# Nanobody design against a helix-turn-helix protein from Idiomarina

Target, the Idiomarina helix-turn-helix protein: MEDITLLKKGQLAEIFNTSVSSIERMMRDYNRLYKGGYESDAKRCCPSPVYFSGGGTVRFSVQDISSFLNHLDDIEVL

Starting nanobody, numbered sequentially along the chain: QVQLVESGGGLVQAGGSLRLSCAASGYTSSVKTYGWFRQAPGKEREGVAAMHTTVPVKLYADSVKGRFTISRDKGKNTVYLQMDSLKPEDTATYYCAAGSSLGSESSFTQWGQGTQVTVSS

Structure prediction before any mutation:
Amino acid sequence: MEDITLLKKGQLAEIFNTSVSSIERMMRDYNRLYKGGYESDAKRCCPSPVYFSGGGTVRFSVQDISSFLNHLDDIEVL
Amino acid sequence: QVQLVESGGGLVQAGGSLRLSCAASGYTSSVKTYGWFRQAPGKEREGVAAMHTTVPVKLYADSVKGRFTISRDKGKNTVYLQMDSLKPEDTATYYCAAGSSLGSESSFTQWGQGTQVTVSS
């Protein structure tokens, strides 16, 4: 069983075949929407970030990555 | 280009197991992701499992979590789908695919011809 629970920004960029800068833009959009009370919309922008050490360290769980992809691909009805 | 050939499909009783294999050949060094998809008659093709070749991440459809396991043999360029606790609703043609990202089905640009799995009650 692969129980890799937390990925770094760079690993997320690799699995989406994109840049770390793109991941960081997705995170900023997530944070803005989440703080504004638009949790569902935030989850469509980025896998939910998990912050450690007062916000200096961020990670992404496989579960949150899967949830993000389900909002994009499995419900991408149009 | 990468060529993908699936094998291991067949008829199996509900509760049984099968292991599907996907042999990759050609320019396999360009492949970043592998996935298994399935399509039942009259239904849309759906993702079943996917993995990245260098990041230790595996993704599964909710309907198969805990029952199916995707894996890859380092060095043989072969991807597997171990299917346990099979149900009649798992009956479908199963496709192996290779791609560049885990972000969407459209990122999987190379596809096998499929192998049939039939699960009887």

All structures and binding outcomes here are computational predictions, and none comes from an experiment.

## CDR3 and the target's C-terminal tail

The binder mutation E105V, in CDR3, is predicted to be advantageous. The glutamate makes no lasting contact with the target, whereas valine rests against the target's E76 and V77. The gain may come from adding nonpolar surface while removing a negative charge near an acidic tail. This mutant becomes the running best.

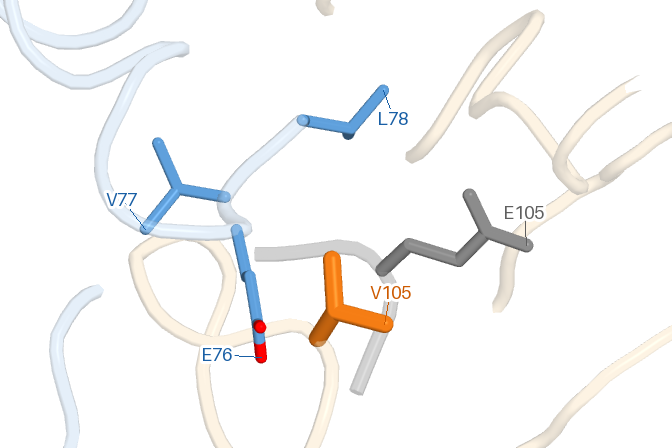
E105V beside target E76, V77 and L78, with the old side chain in gray, the new one in orange and target residues in blue. Throughout, dashed lines are the polar contacts of just the one model drawn; a bond that most other predictions lack is treated as absent in the text.

## CDR2 and the target helices

L59F, in CDR2, gives a far poorer predicted binder and is dropped. Leucine lies against the target's helical S66, but with phenylalanine the complex cannot be modelled reliably. A rigid ring may fit this spot badly.

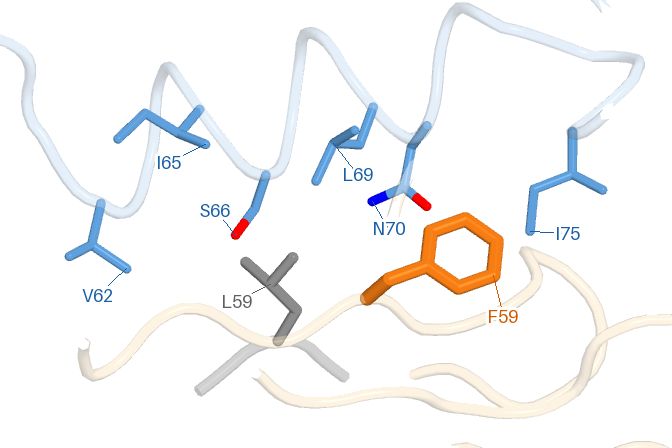
L59F with target V62, I65, S66 and L69.

With H52N, predicted binding is much weaker. The CDR2 histidine sits against E14 and I15 on a target helix, and the asparagine mutant has no dependable binding arrangement. The small amide probably cannot replace the ring's packing, and H52 stays.

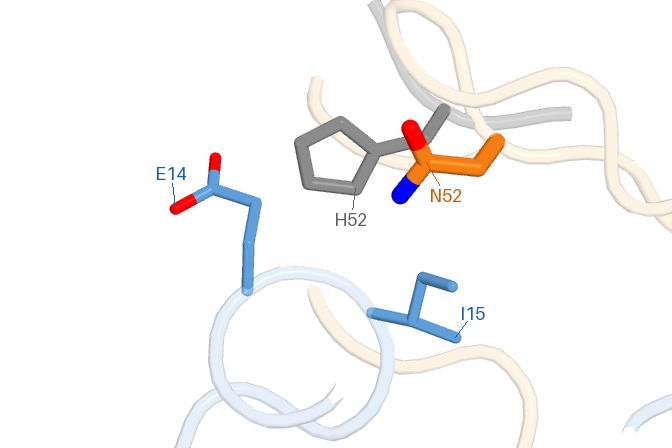
H52N with target E14 and I15.

H52R/G103D is predicted to be severely damaging and is discarded. It replaces the same histidine and puts a charge in CDR3, where glycine grazes the target's hydrophobic I15, F16, L69 and V77. No convincing complex emerges, and either mutation could be responsible.

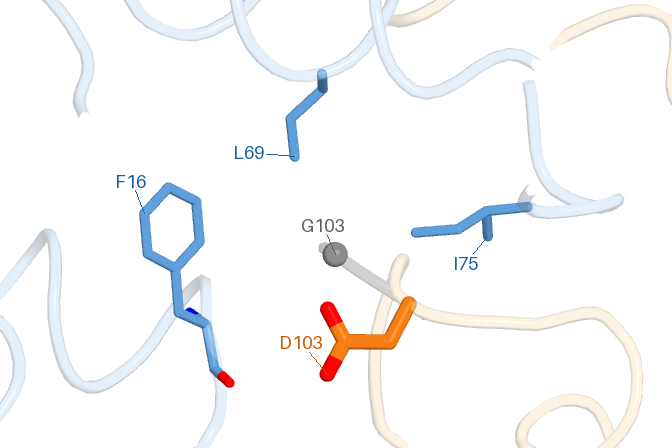
G103D with target F16, L69 and I75.

V55N/K58R, both in CDR2, is predicted to be tolerated, without displacing the running best. V55 packs against target L7, Q11, E14 and I15, while asparagine gives up L7 and hydrogen-bonds to Q11 and E14. K58 only brushes target V62, whereas R58 forms a backbone-mediated hydrogen bond with S66. The nanobody shifts, gaining packing at target I65 and L69 but losing some at F16, along with the bond from its K32 to target N17. These exchanges appear to cancel.

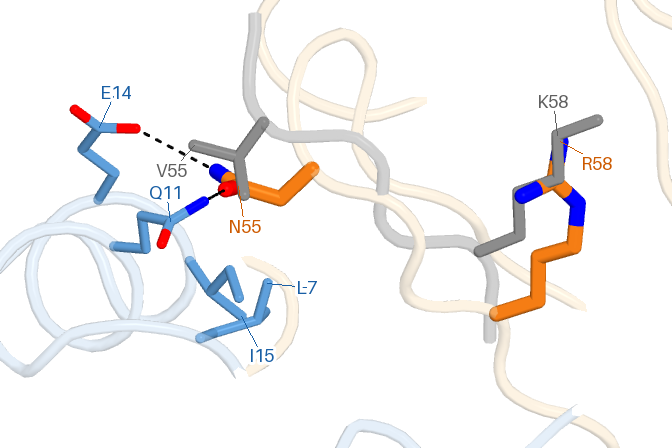
V55N/K58R with target L7, Q11, E14 and I15.

## The tail contact and CDR2 position 59

V105F leaves predicted binding about the same, so valine stays. The ring keeps the contact with target V77 but no longer packs against E76. That target glutamate gains a backbone hydrogen bond with the binder's G47 but also comes close to the binder's E44, a potentially repulsive pairing.

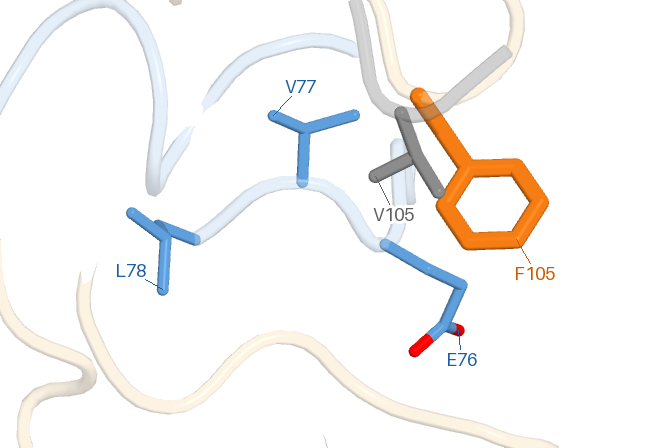
V105F with target E76, V77 and L78.

L59M yields a much poorer predicted binder and is set aside. As with phenylalanine, replacing the leucine that touches target S66 leaves no trustworthy model. Methionine is flexible and similar in size, so the position seems to need leucine's branched shape as well as its hydrophobicity.

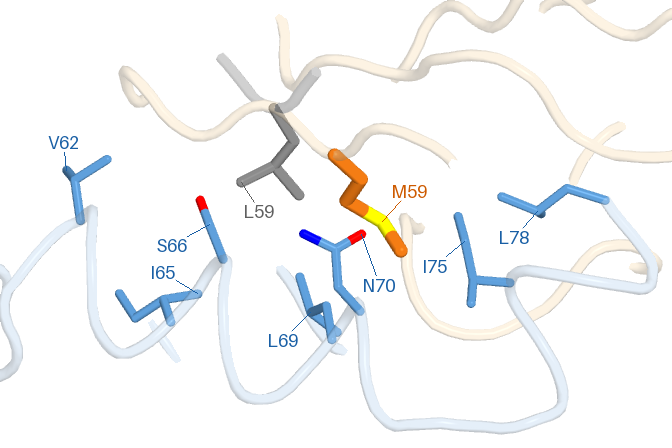
L59M with target V62, I65, S66 and L69.

Predicted binding is weaker with V105S, which is not kept. Serine touches target I75 in place of E76 and V77. Its small, polar side chain may offer the tail too little nonpolar surface.

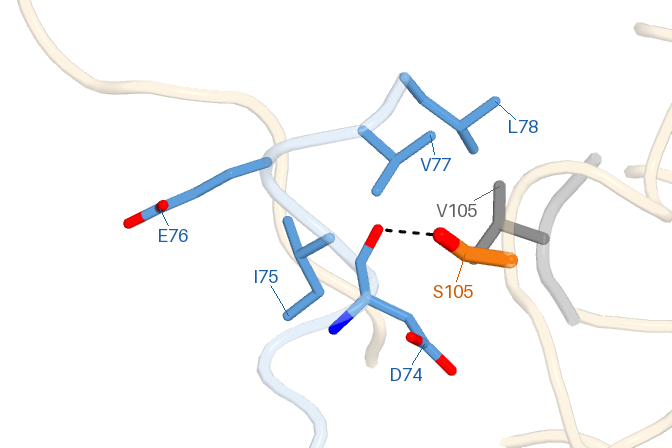
V105S with target D74 through L78.

V105T is predicted to be tolerated, and the running best stands. Threonine resembles valine in shape but holds no persistent target contact. Valine's particular contacts with target E76 and V77 therefore cannot be the whole explanation for its benefit.

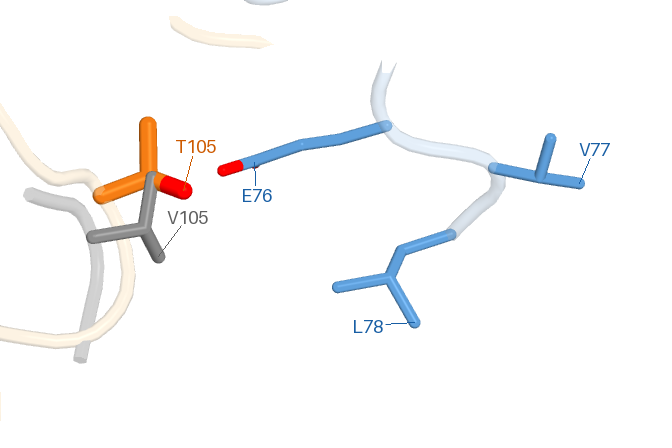
V105T with target E76, V77 and L78.

## Around the target's E14 and I15

H52W/T54H is predicted to be highly damaging and is dropped. In the running best, H52 packs against target E14 and I15, and T54 hydrogen-bonds to E14. With both enlarged, the nanobody cannot be placed with confidence. Crowding is plausible, though the mutations cannot be judged separately.

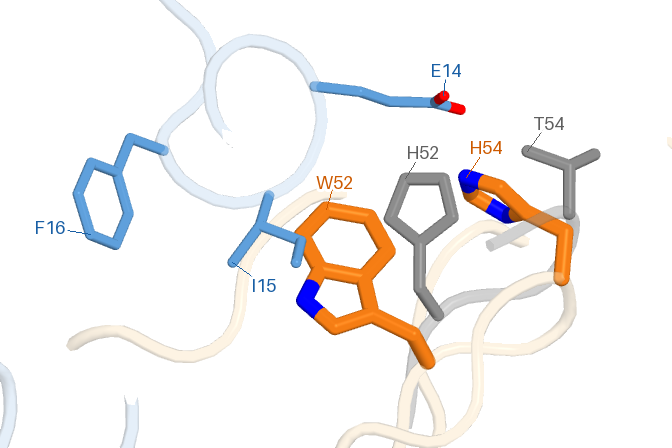
H52W/T54H with target E14, I15 and F16.

T54Y/S104I is also a far poorer predicted binder and goes no further. It replaces the threonine bonded to target E14 and a CDR3 serine that skims target V77, and its binding arrangement is uncertain. Both mutants with a ring at 54 fare badly, but each carries a second mutation.

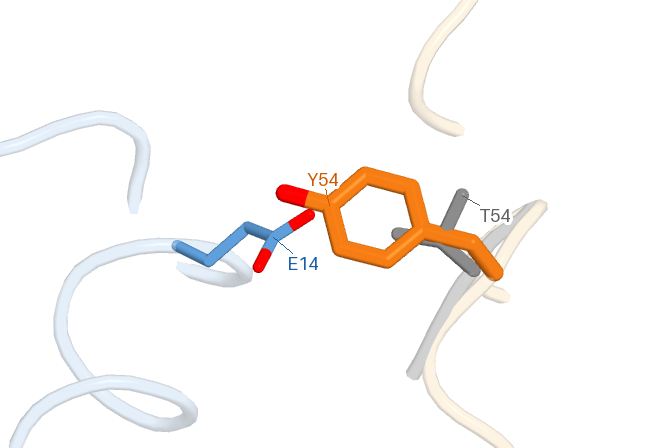
T54Y near target E14, with the mutant laid onto the earlier design's pose.

V55I makes no appreciable difference to predicted binding and is not adopted. Isoleucine meets the same target residues as valine: L7, Q11, E14 and I15. There seems to be room for the extra carbon but no reward for it.

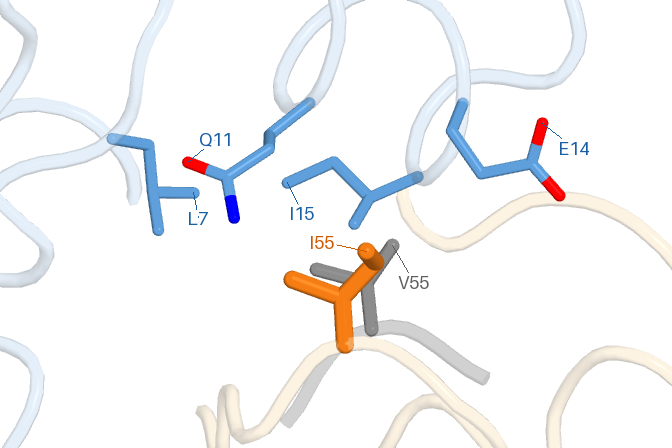
V55I with target L7, Q11, E14 and I15.

## The edges of the CDR3 and CDR2 contacts

V105I is predicted to be tolerated, with valine again retained. Isoleucine only glances off target I75, where valine packs against E76 and V77. Together with phenylalanine and threonine, this suggests that position 105 needs no exact fit.

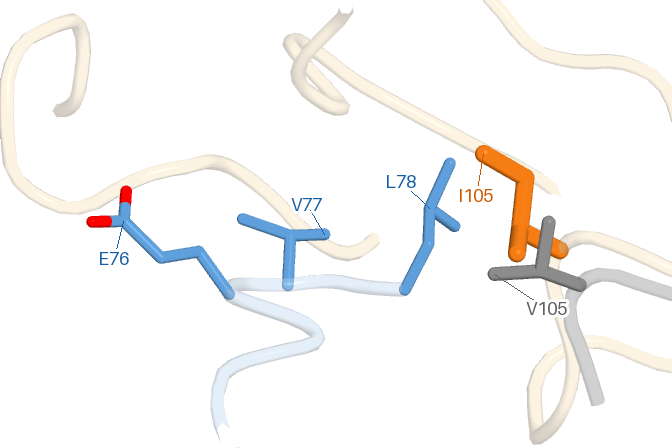
V105I with target E76, V77 and L78.

Predicted binding is essentially unchanged by S100K/S104T, and the pair is not kept. Lysine, like serine, just reaches target N17, while threonine loses the faint contact with target V77. Hydrogen bonds from binder K32 to target N17 and from binder S101 to the target's F16 backbone disappear at no evident net cost.

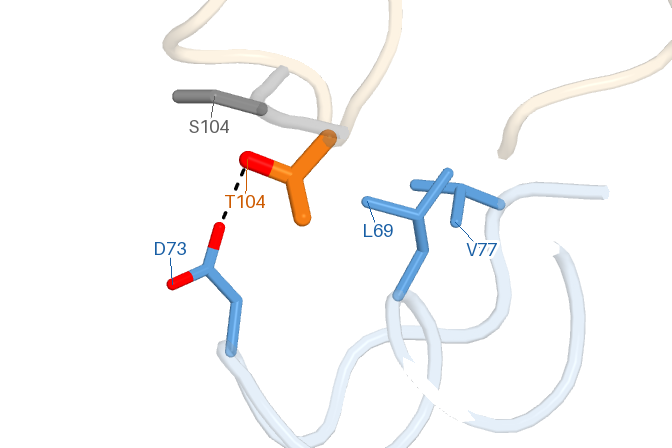
S104T with target L69, D73 and V77, with the old binder laid onto the new pose.

T54S/V55I is predicted to be neutral, leaving the running best as it is. I55 again keeps valine's contacts, while S54 loses threonine's hydrogen bond to target E14. Since V55I alone is tolerated, that bond looks dispensable.

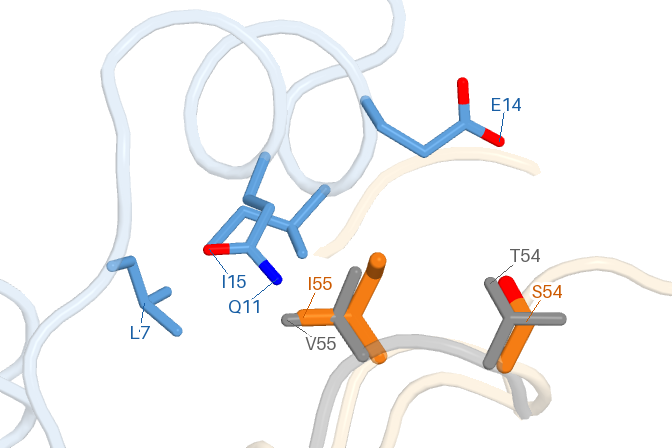
T54S/V55I with target L7, Q11, E14 and I15.

S104G gives a better predicted binder and joins E105V in the running best. Serine scarcely meets target V77, and glycine has no stable contact, so the effect is probably indirect. In CDR2, P56 now packs against target I4 and forms a backbone-to-backbone hydrogen bond with it. Binder V55 lets go of target L7, and the K32 and S101 hydrogen bonds are lost. Glycine's backbone freedom may let CDR3 settle in a way that suits the rest of the interface.

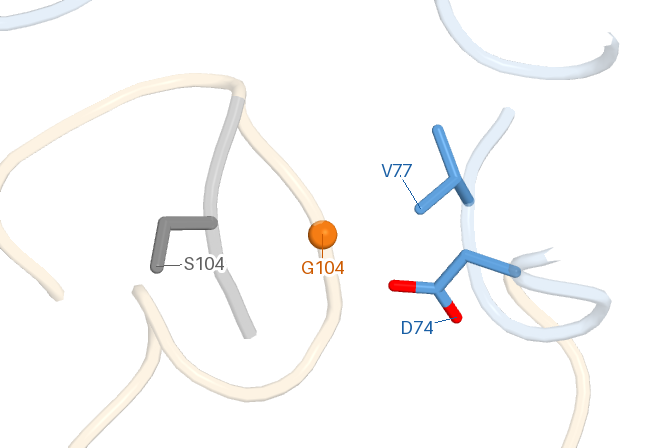
S104G with target D74 and V77.

## The target's two ends and its F16–N17 region

V105R is predicted to be strongly damaging, so valine remains. In this background valine packs against target E76, but arginine finds no stable partner despite the acidic residues nearby. Binder V55 and V57 pick up target L7 and V62, respectively, while P56 loses its backbone bond to target I4. As glutamate is also inferior to valine, position 105 seems to disfavor a long charged side chain of either sign.

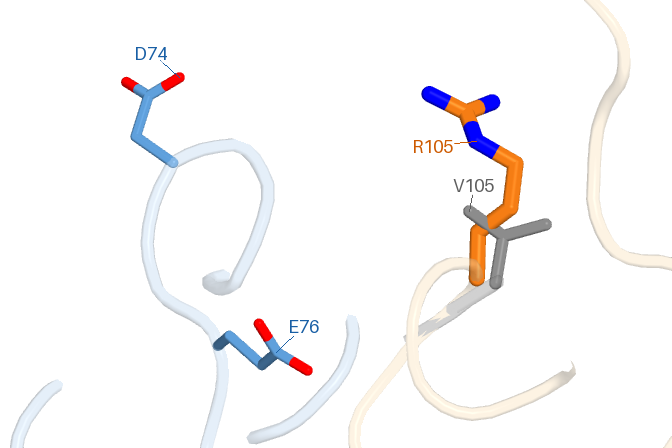
V105R with target D74 and E76.

L59F, now in the S104G background, again makes predicted binding far weaker and is dropped. Leucine here touches target L78, whereas phenylalanine lies against V62, I65, S66 and L69. The nanobody shifts, and although V55 regains target L7, P56 loses both its packing and its backbone bond with target I4. The broader hydrophobic contact apparently comes at the expense of the overall fit.

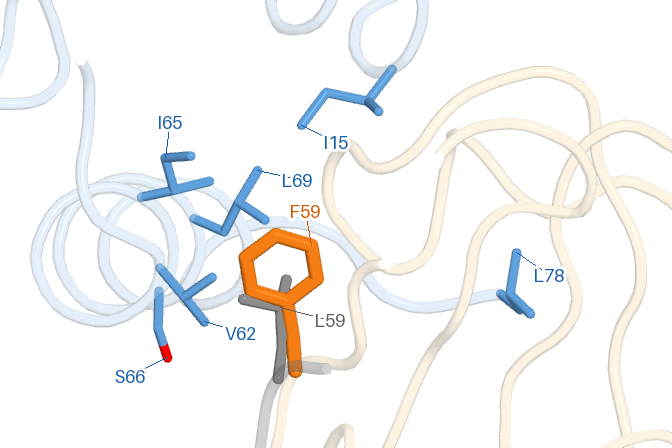
L59F with target I15, V62, I65, S66, L69 and L78.

S100N/S101R, in CDR3, is predicted to be advantageous and becomes the running best. Asparagine, like serine, only skims target N17. S101 packs against target F16 and N17, while R101 keeps just F16. These contacts do not explain the gain, and neither mutation is tested alone. A positive charge could complement the target's acidic tail, but no salt bridge from R101 is modelled.

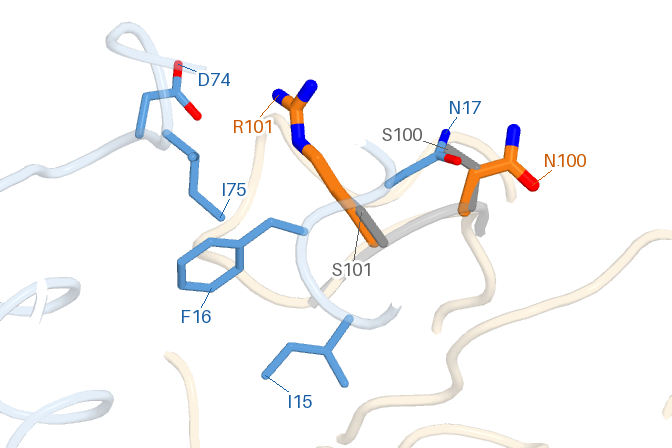
S100N/S101R with target I15, F16, N17, D74 and I75.

## The resulting complex

The best design carries S100N/S101R/S104G/E105V, all in CDR3. It is a far better predicted binder than the starting nanobody, and its interface is modelled with confidence.

Its sequence is: QVQLVESGGGLVQAGGSLRLSCAASGYTSSVKTYGWFRQAPGKEREGVAAMHTTVPVKLYADSVKGRFTISRDKGKNTVYLQMDSLKPEDTATYYCAAGNRLGGVSSFTQWGQGTQVTVSS

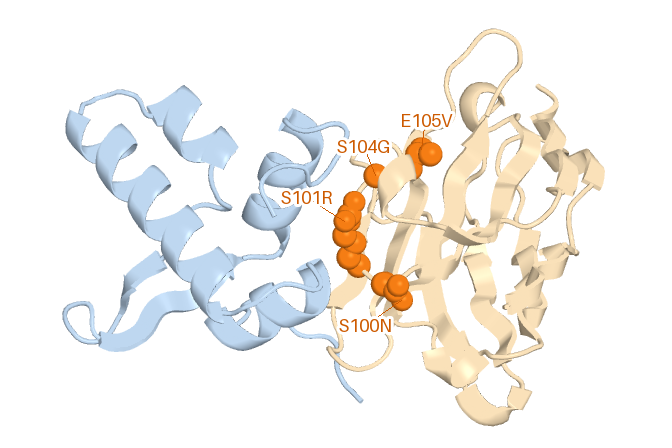
The whole final complex, with the target in pale blue, the binder in pale orange and side chains that differ from the start as orange spheres.

## What the predictions favor for this target

The modelled interface centers on the target's Q11–F16 helical stretch. Binder H52 and V55 pack against E14 and I15, and T54 hydrogen-bonds to E14. L102, which is never mutated, packs against I15 and pairs with its backbone, while R101 lies against F16. Near the target's N-terminus, binder P56 holds I4, V57 touches L7 and K58 forms a salt bridge with D3. Binder L59 meets target I65, and binder K32 and S106 hydrogen-bond to target N17 and D74, respectively.

In CDR2, the predictions favor keeping histidine at 52 and leucine at 59. Every mutant that alters either fares much worse, although only H52N isolates the effect at 52. Position 54 appears to suit a small residue, threonine or serine, and rings there are suspect. Position 55 accepts valine or isoleucine, or asparagine when paired with R58.

In CDR3, the predictions favor the N100/R101 pair, glycine at 104 and an uncharged side chain larger than serine at 105, where valine is sufficient. Glutamate, arginine and serine are best avoided at 105. Aspartate at 103 and isoleucine at 104 call for caution, though each appears only alongside another mutation. Extra hydrophobic bulk brings no predicted gain at 55, 59 or, beyond valine, 105, so a larger side chain is best judged by what it does to the whole interface.